Designing a minibinder against Desulfovibrio FliL

The target is a flagellar basal body-associated FliL family protein from Desulfovibrio, possibly a single domain of it. The site is largely helical, with neighboring strand and loop residues.

Target sequence: GAAQQSPPAGARIERQSDLPRSSGMVLPLPPVTVNLSDPGGRRYLKLGMEVEVNADVSAELKAHSARIRDAVIMLLAGKSYGDISTPDGKVLLKAEIAARLNQILGAQRVVRVYLTDFVVE

The starting binder is an 81-residue helical protein with no well-defined position on the target.

Starting sequence: QADEFLREVLPREIDEMYRDFARSDDADDFDAEEFEEIFEIARREREALAEFVRSDEEALNAVTIAFVRQLLERRRRARRQ

Here is the predicted structure of the unmutated complex.
């Protein structure tokens, strides 16, 4: 990848004339709050996510918003704080979310998941 | 034997995980058929995870170990109904 990738191309996109065929299109997902499976049931995860996609699937993500939220909640429902607090656990979680999203989309569109907010209370 | 099965069927990276688990107390909770099913699932998930964990073998192995441990916990929980 060229270092020429400007900061989130939003500012450049407003010019409309030479939209990059953007590798690295990043789309937000609705945040989720999930009870973790720790003893006592008192831990919550507030998870913010963005996804890097190889095609503009904004409409599909919106159309499947409830399915996506449900899939992420179900994925997290069996996890404890210990499962997700380690670097390896977070890498696994990102990969699992990407796989579920691609299943919902019916094609390999999501190439990376970014955890933009990760708050355990 | 289980070691020969792992070397012939599962990727080599999973062989060590199977051996470590087979020596643990948790191994007695699962019979051979259930073991085979779990590691079949792990093998398929590792292939899918490799698309998203590109850096090196060590990272992919660590993520695969984490997946197996979490899968075992889910199976154990489901059996306790």
């Amino acid at each position: 990848g060229a270092a020429q990738q400007s900061p989130p191309a939003g500012a450049r996109i407003e010019r409309q004339s030479d939209l990059p065929r953007s590798s690295g299109m990043v789309l937000p997902l609705p945040p989720v709050t999930v009870n973790l499976s720790d003893p006592g049931g008192r831990r919550y995860l507030k998870l913010g996510m963005e996804v890097e996609v190889n095609a503009d699937v904004s409409a599909e993500l919106k159309a499947h918003s409830a399915r996506i939220r449900d899939a992420v909640i179900m994925l997290l429902a069996g996890k404890s704080y210990g499962d997700i607090s380690t670097p390896d656990g977070k890498v696994l979680l990102k990969a699992e979310i990407a796989a579920r999203l691609n299943q919902i989309l019916g094609a390999q569109r999501v190439v990376r998941v970014y955890l933009t907010d990760f708050v355990v209370e | 034997q289980a070691d020969e099965f792992l070397r012939e069927v599962l990727p080599r990276e999973i062989d060590e995980m199977y051996r470590d688990f087979a020596r643990s107390d948790d191994a007695d909770d699962f019979d051979a058929e259930e073991f085979e099913e779990i590691f079949e699932i792990a093998r398929r998930e590792r292939e899918a995870l490799a698309e998203f964990v590109r850096s090196d073998e060590e990272a992919l192995n660590a993520v695969t170990i984490a997946f197996v441990r979490q899968l075992l916990e889910r199976r154990r929980r489901a059996r306790r109904q």

All structures and effects on binding here are computed, not measured, and may be mistaken. Each trial alters the running best and is compared with it. Residues belong to the binder unless marked as the target's.

Trial 1. Problem: R74, in helix 3, has no known partner in the starting design. What does the charge reversal R74D do? Solution: Predicted binding is reduced, and the starting design stays. The variant also lacks a reliable placement, so there are no contacts to explain the result.

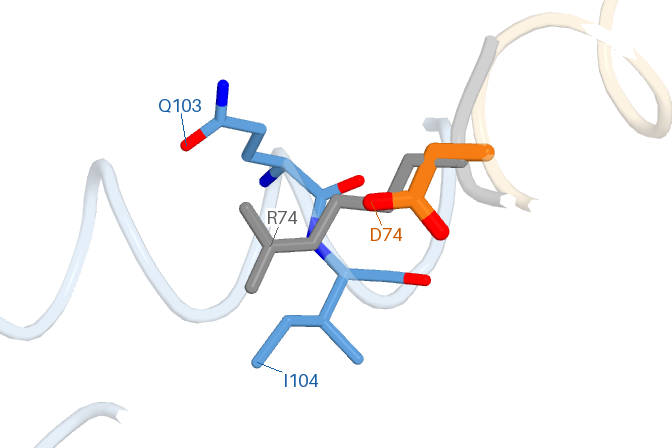
R74D near target Q103 and I104, with the old binder laid onto the new pose; in close-ups the old side chain is gray, the new one orange and target residues blue. In every panel, a dashed line is a polar contact in that particular model; some don't hold up in repeat predictions, and the text doesn't count them.

Trial 2. Problem: F52 in helix 2 and S55 in the following loop have no established contacts. How do F52Y and S55D fare together? Solution: The pair is expected to help and becomes the running best. The binder now has a defined position, with Y52 resting against target A98 and hydrogen-bonding to target N102 and Q108, while D55 makes no lasting contact. The added hydroxyl may help anchor the ring, but neither change is tested alone.

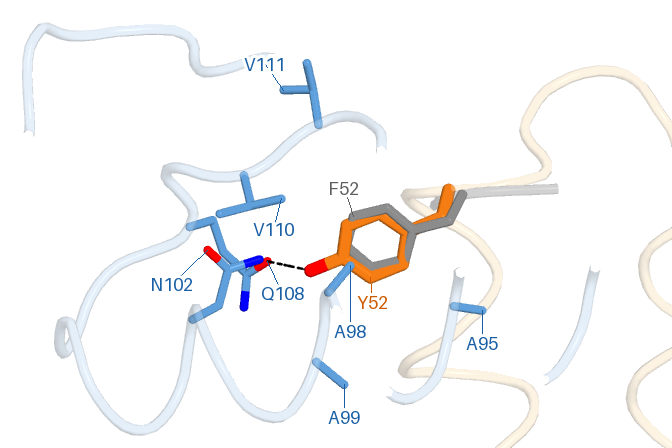
F52Y with target A95, A98, A99, N102, Q108, V110 and V111.

Trial 3. Problem: R74 now lies near target K79, another positive charge. What follows from R74M? Solution: The change is predicted to be strongly deleterious, and the binder's placement becomes uncertain. Removing a repulsion might seem useful, so the charge pairing does not explain this result.

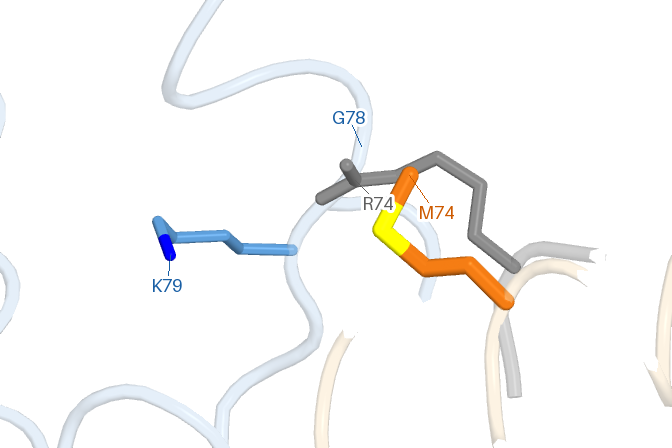
R74M laid onto the earlier design's pose, with target G78 and K79.

Trial 4. Problem: Q70, in helix 3, hydrogen-bonds to target K79 and to the backbone of target D83, which it also leans against. What is the effect of Q70K? Solution: Predicted binding is greatly reduced, with no dependable pose. Glutamine's amide both donates and accepts hydrogen bonds. Lysine only donates, and would probably also repel target K79.

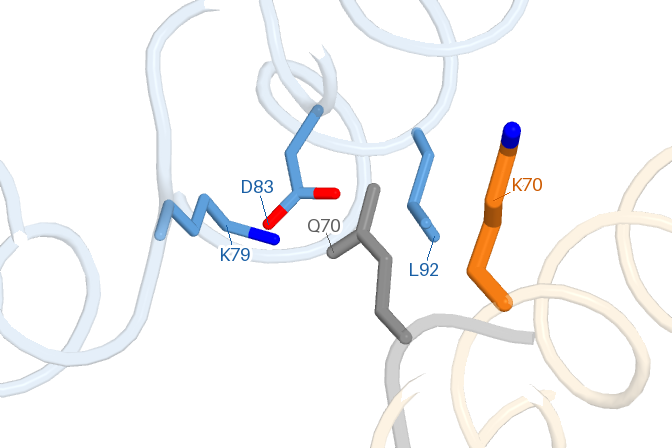
Q70K laid onto the earlier design's pose, with target K79, D83 and L92.

Trial 5. Problem: Q70E puts the opposite charge on the same link between target K79 and D83. What happens? Solution: This is also expected to hurt badly, and no clear pose emerges. Glutamate could pair with the lysine, but cannot donate to a backbone carbonyl and may repel the aspartate. The neutral amide seems to suit both neighbors.

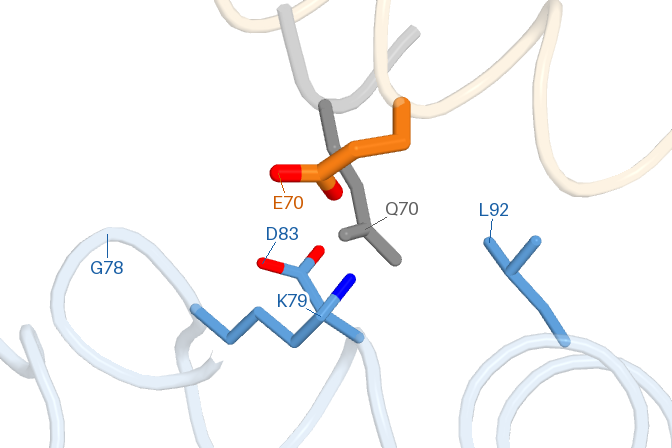
Q70E with target G78, K79, D83 and L92.

Trial 6. Problem: In helix 3, F67 lies against target L92 and R74 is near target K79. What comes of F67Q with R74L? Solution: The combination is predicted to be deleterious and leaves the pose unresolved. Losing a nonpolar ring beside the leucine is a plausible cause, but other replacements of R74 also fare poorly, so the two effects cannot be separated.

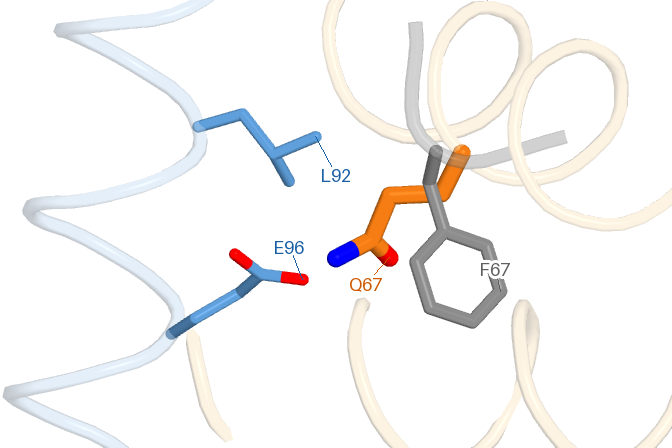
F67Q laid onto the earlier design's pose, with target L92 and E96.

Trial 7. Problem: A48, in helix 2, has no consistent contact with the target. How does the bulkier A48L compare? Solution: Predicted binding is improved, and L48 joins the running best. The leucine has no consistent partner at this stage either, so direct contacts do not account for the gain.

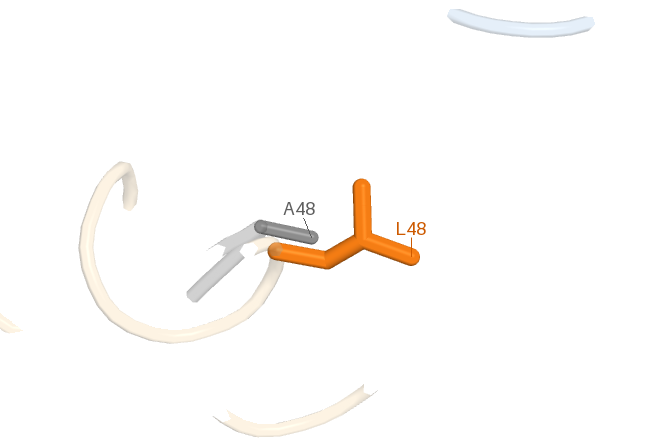
A48L, with no target residue close enough to be drawn.

Trial 8. Problem: F67Y adds a hydroxyl to the ring that touches target L92. What does it do? Solution: The change is predicted to be roughly neutral and is not kept. Y67 retains the contact with target L92, probably because the ring survives. Elsewhere, R74 sits close to target K79 once more.

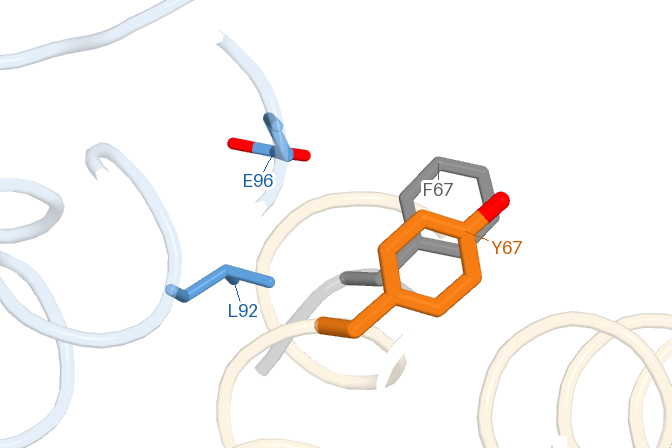
F67Y with target L92 and E96.

Trial 9. Problem: L49, in helix 2, also rests against target L92. What is the outcome of L49E? Solution: Predicted binding is sharply reduced, and the binder no longer settles in one place. A carboxylate is costly to bury against a leucine, and nearby target E96 may repel it.

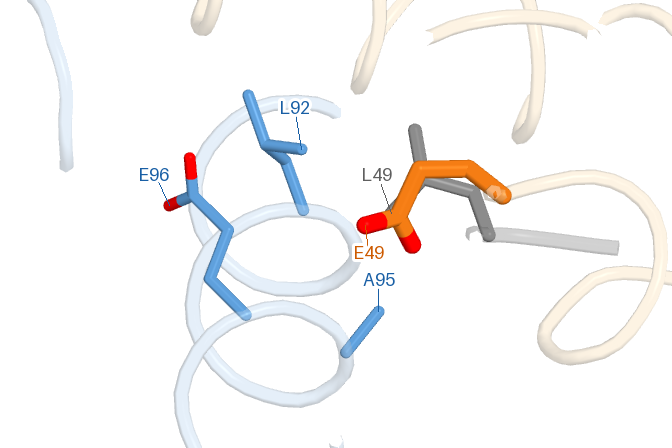
L49E laid onto the earlier design's pose, with target L92, A95 and E96.

Trial 10. Problem: Y52 covers target A95, A98 and A99 and hydrogen-bonds to target N102 and Q108. A62, in helix 3, just grazes target D88. How do Y52R and A62E fare together? Solution: They are expected to hurt greatly, and the pose becomes unreliable. Arginine may be a poor cover for the alanines, and glutamate may repel the aspartate. This trial cannot divide the blame.

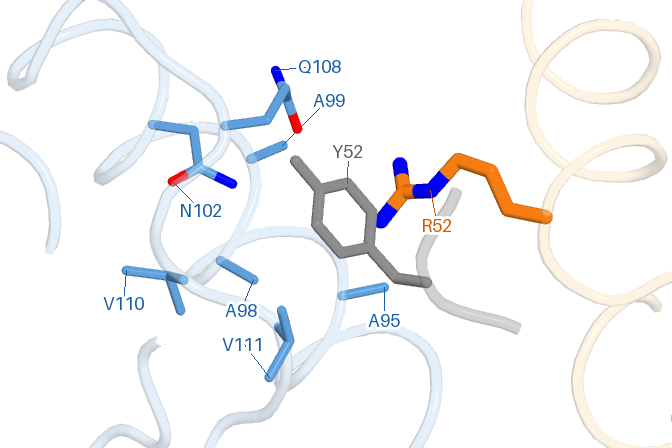
Y52R laid onto the earlier design's pose, with target A95, A98, A99, N102, Q108, V110 and V111.

Trial 11. Problem: With L48 in place, Q70 still bridges target K79 and D83. What does Q70E do in this background? Solution: It is again predicted to be strongly deleterious, with no settled pose. The repeat supports the inference that this spot needs an uncharged side chain able to donate and accept hydrogen bonds.

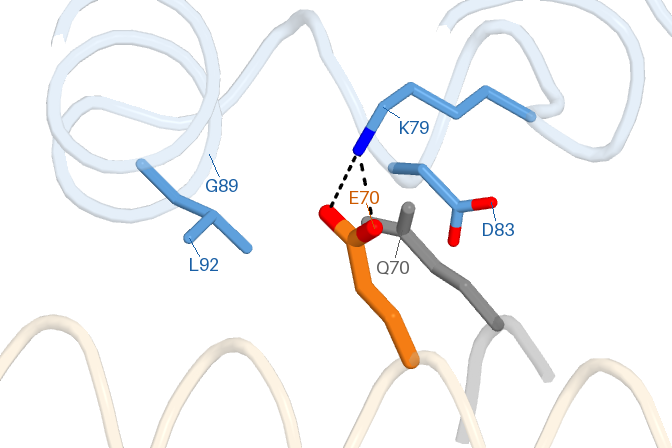
Q70E with target K79, D83, G89 and L92.

Trial 12. Problem: V63, in helix 3, nestles against target V91 and L92. What results from V63K? Solution: A large reduction in binding is predicted, and the binder's position is left in doubt. A long, charged side chain probably fits badly where a compact nonpolar one meets two hydrophobic partners.

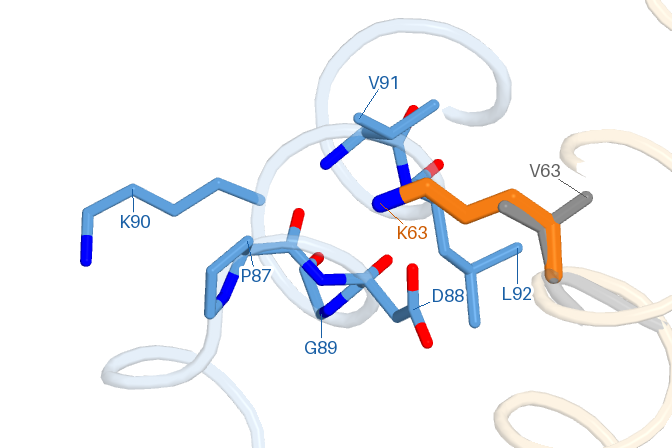
V63K laid onto the earlier design's pose, with target P87, D88, G89, K90, V91 and L92.

Trial 13. Problem: Y52 lies over the target's alanines and bonds to its N102 and Q108, while Q70 links target K79 and D83. What about Y52K with Q70S? Solution: The pair is expected to hurt severely and gives no trustworthy pose. Lysine lacks the flat ring, and serine is probably too short to bridge the two partners. Either loss could be responsible.

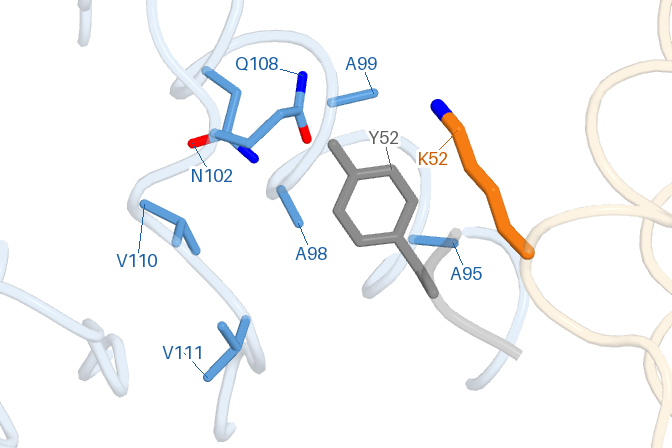
Y52K laid onto the earlier design's pose, with target A95, A98, A99, N102, Q108, V110 and V111.

Trial 14. Problem: V53, in helix 2, makes no regular contact with the target. What is the effect of V53F? Solution: Predicted binding is greatly improved, and this becomes the running best. F53 reaches target V91 and A95, likely covering nonpolar surface that valine is too short to meet. Its neighbors adjust, with L49 trading target L92 for E96. Y52 gives up its bonds to target N102 and Q108, touches target K94, and hydrogen-bonds through its own backbone to target R112.

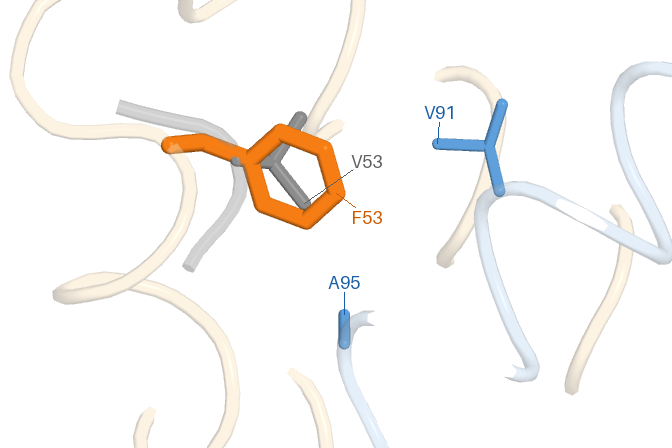
V53F with target V91 and A95.

Trial 15. Problem: With F53 present, F67 still touches target L92. How does F67Y fare now? Solution: This time the change is predicted to be deleterious, so F67 stays. Y67 keeps the same partner, and the contacts do not explain the difference from trial 8. A substitution's effect can depend on the rest of the design.

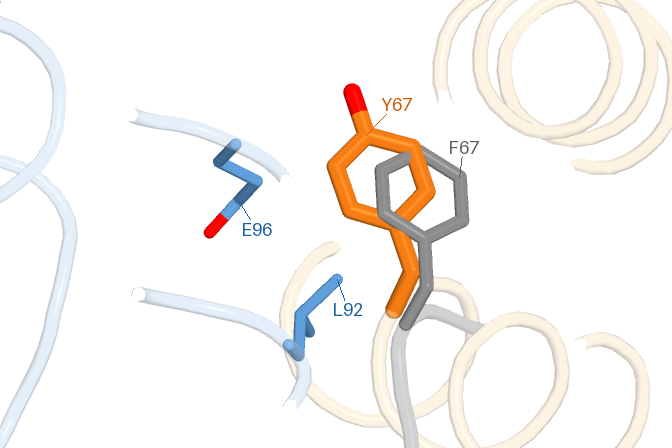
F67Y with target L92 and E96.

Trial 16. Problem: E16, in helix 1, has no stable target contact. What does the charge reversal E16R do? Solution: Predicted binding is essentially unchanged, and E16 is retained. R16 finds no partner either, consistent with a position away from the interface.

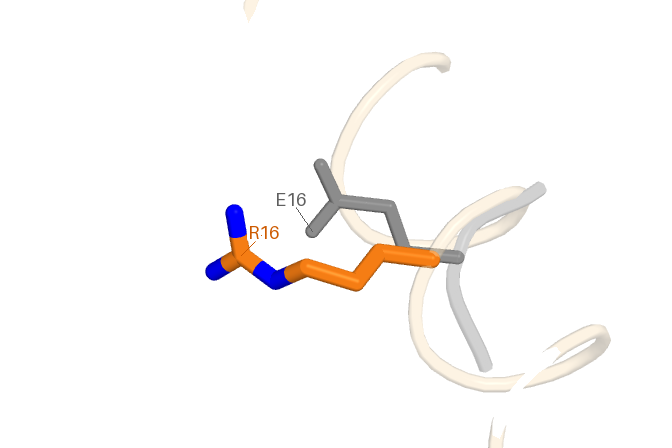
E16R, with no target residue close enough to be drawn.

Trial 17. Problem: A62 only brushes target D88. What happens with A62E alone? Solution: It is expected to hurt and is dropped. E62 makes no lasting contact, possibly because the two negative charges keep apart. This suggests that A62E may have contributed to the loss in trial 10.

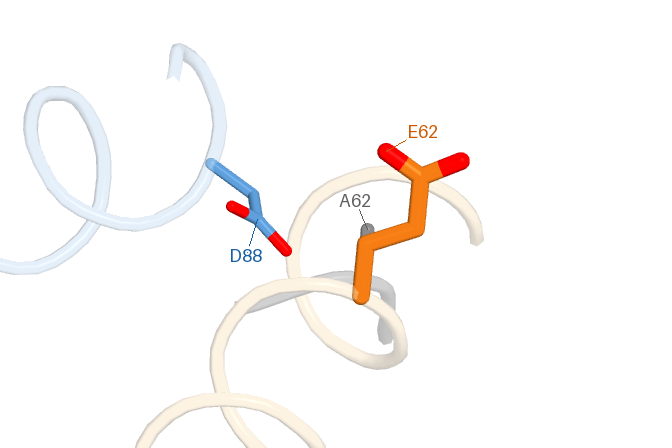
A62E with target D88.

Trial 18. Problem: Y52 now contacts target K94, A95, A98, V111 and R112. Its backbone hydrogen-bonds to target R112, and its side chain to the backbone of target V113. What follows from Y52W? Solution: The change is predicted to be highly deleterious. W52 keeps most of those neighbors and adds target V110, while L48 reaches target Q103, but the contact with target K94 and both hydrogen bonds disappear. Tyrosine's size and hydroxyl apparently matter more than extra aromatic surface.

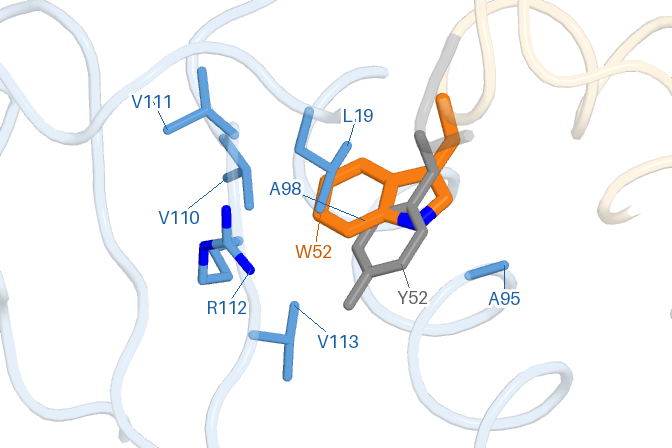
Y52W with target L19, A95, A98, V110, V111, R112 and V113.

Trial 19. Problem: P11, in helix 1, has no persistent target contact. How does P11R fare? Solution: Predicted binding is reduced, and the change is not kept. R11 has no partner, yet Y52 loses its hold on target K94 and R112 and gains a bond to the backbone of target V111, while A66 meets target L92. Replacing the proline may reshape helix 1 and shift the interface indirectly.

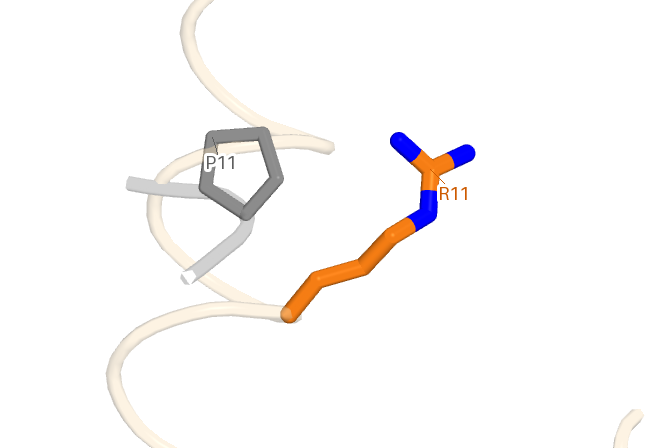
P11R, with no target residue close enough to be drawn.

The best design overall comes from trial 14 and carries A48L, F52Y, V53F and S55D. Its predicted binding is greatly improved over the start, and its interface is modelled with confidence.

Final sequence: QADEFLREVLPREIDEMYRDFARSDDADDFDAEEFEEIFEIARRERELLAEYFRDDEEALNAVTIAFVRQLLERRRRARRQ

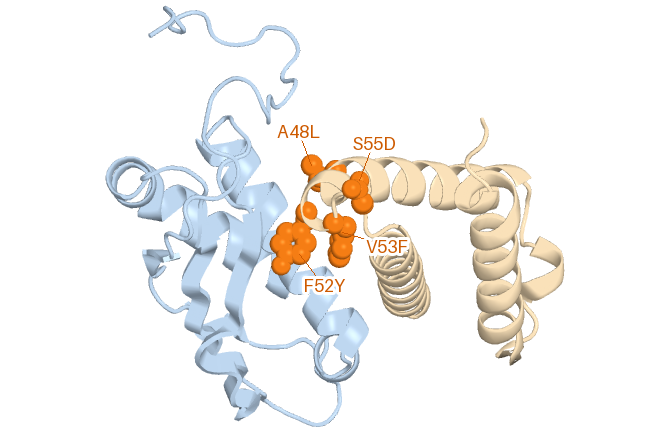
The whole final complex, with the target pale blue, the binder pale orange and the side chains that differ from the start as orange spheres.

The predictions favor a binder whose helices 2 and 3 cover the target's helical surface from V91 to A99 with nonpolar side chains. L48 meets target A99, L49 meets target A95 and E96, and the large ring of F53 covers target V91 and A95. Compact V63 fits against target V91 and L92, and F67 against target L92.

Polar contacts flank this patch. Position 52 favors tyrosine, which combines a ring with a hydrogen bond to the target's strand backbone. Position 70 favors glutamine's neutral amide between target K79 and D83. Arginine is preferred at 74, where it ends up against target G78 despite the nearby positive charge, and R77 bonds to that glycine's backbone.

The predictions argue against burying charge at 49 or 63, charging 70, placing an acid at 62 beside target D88, or enlarging 52 to tryptophan. They also favor keeping phenylalanine at 67 and proline at 11, even though that proline has no steady contact with the target.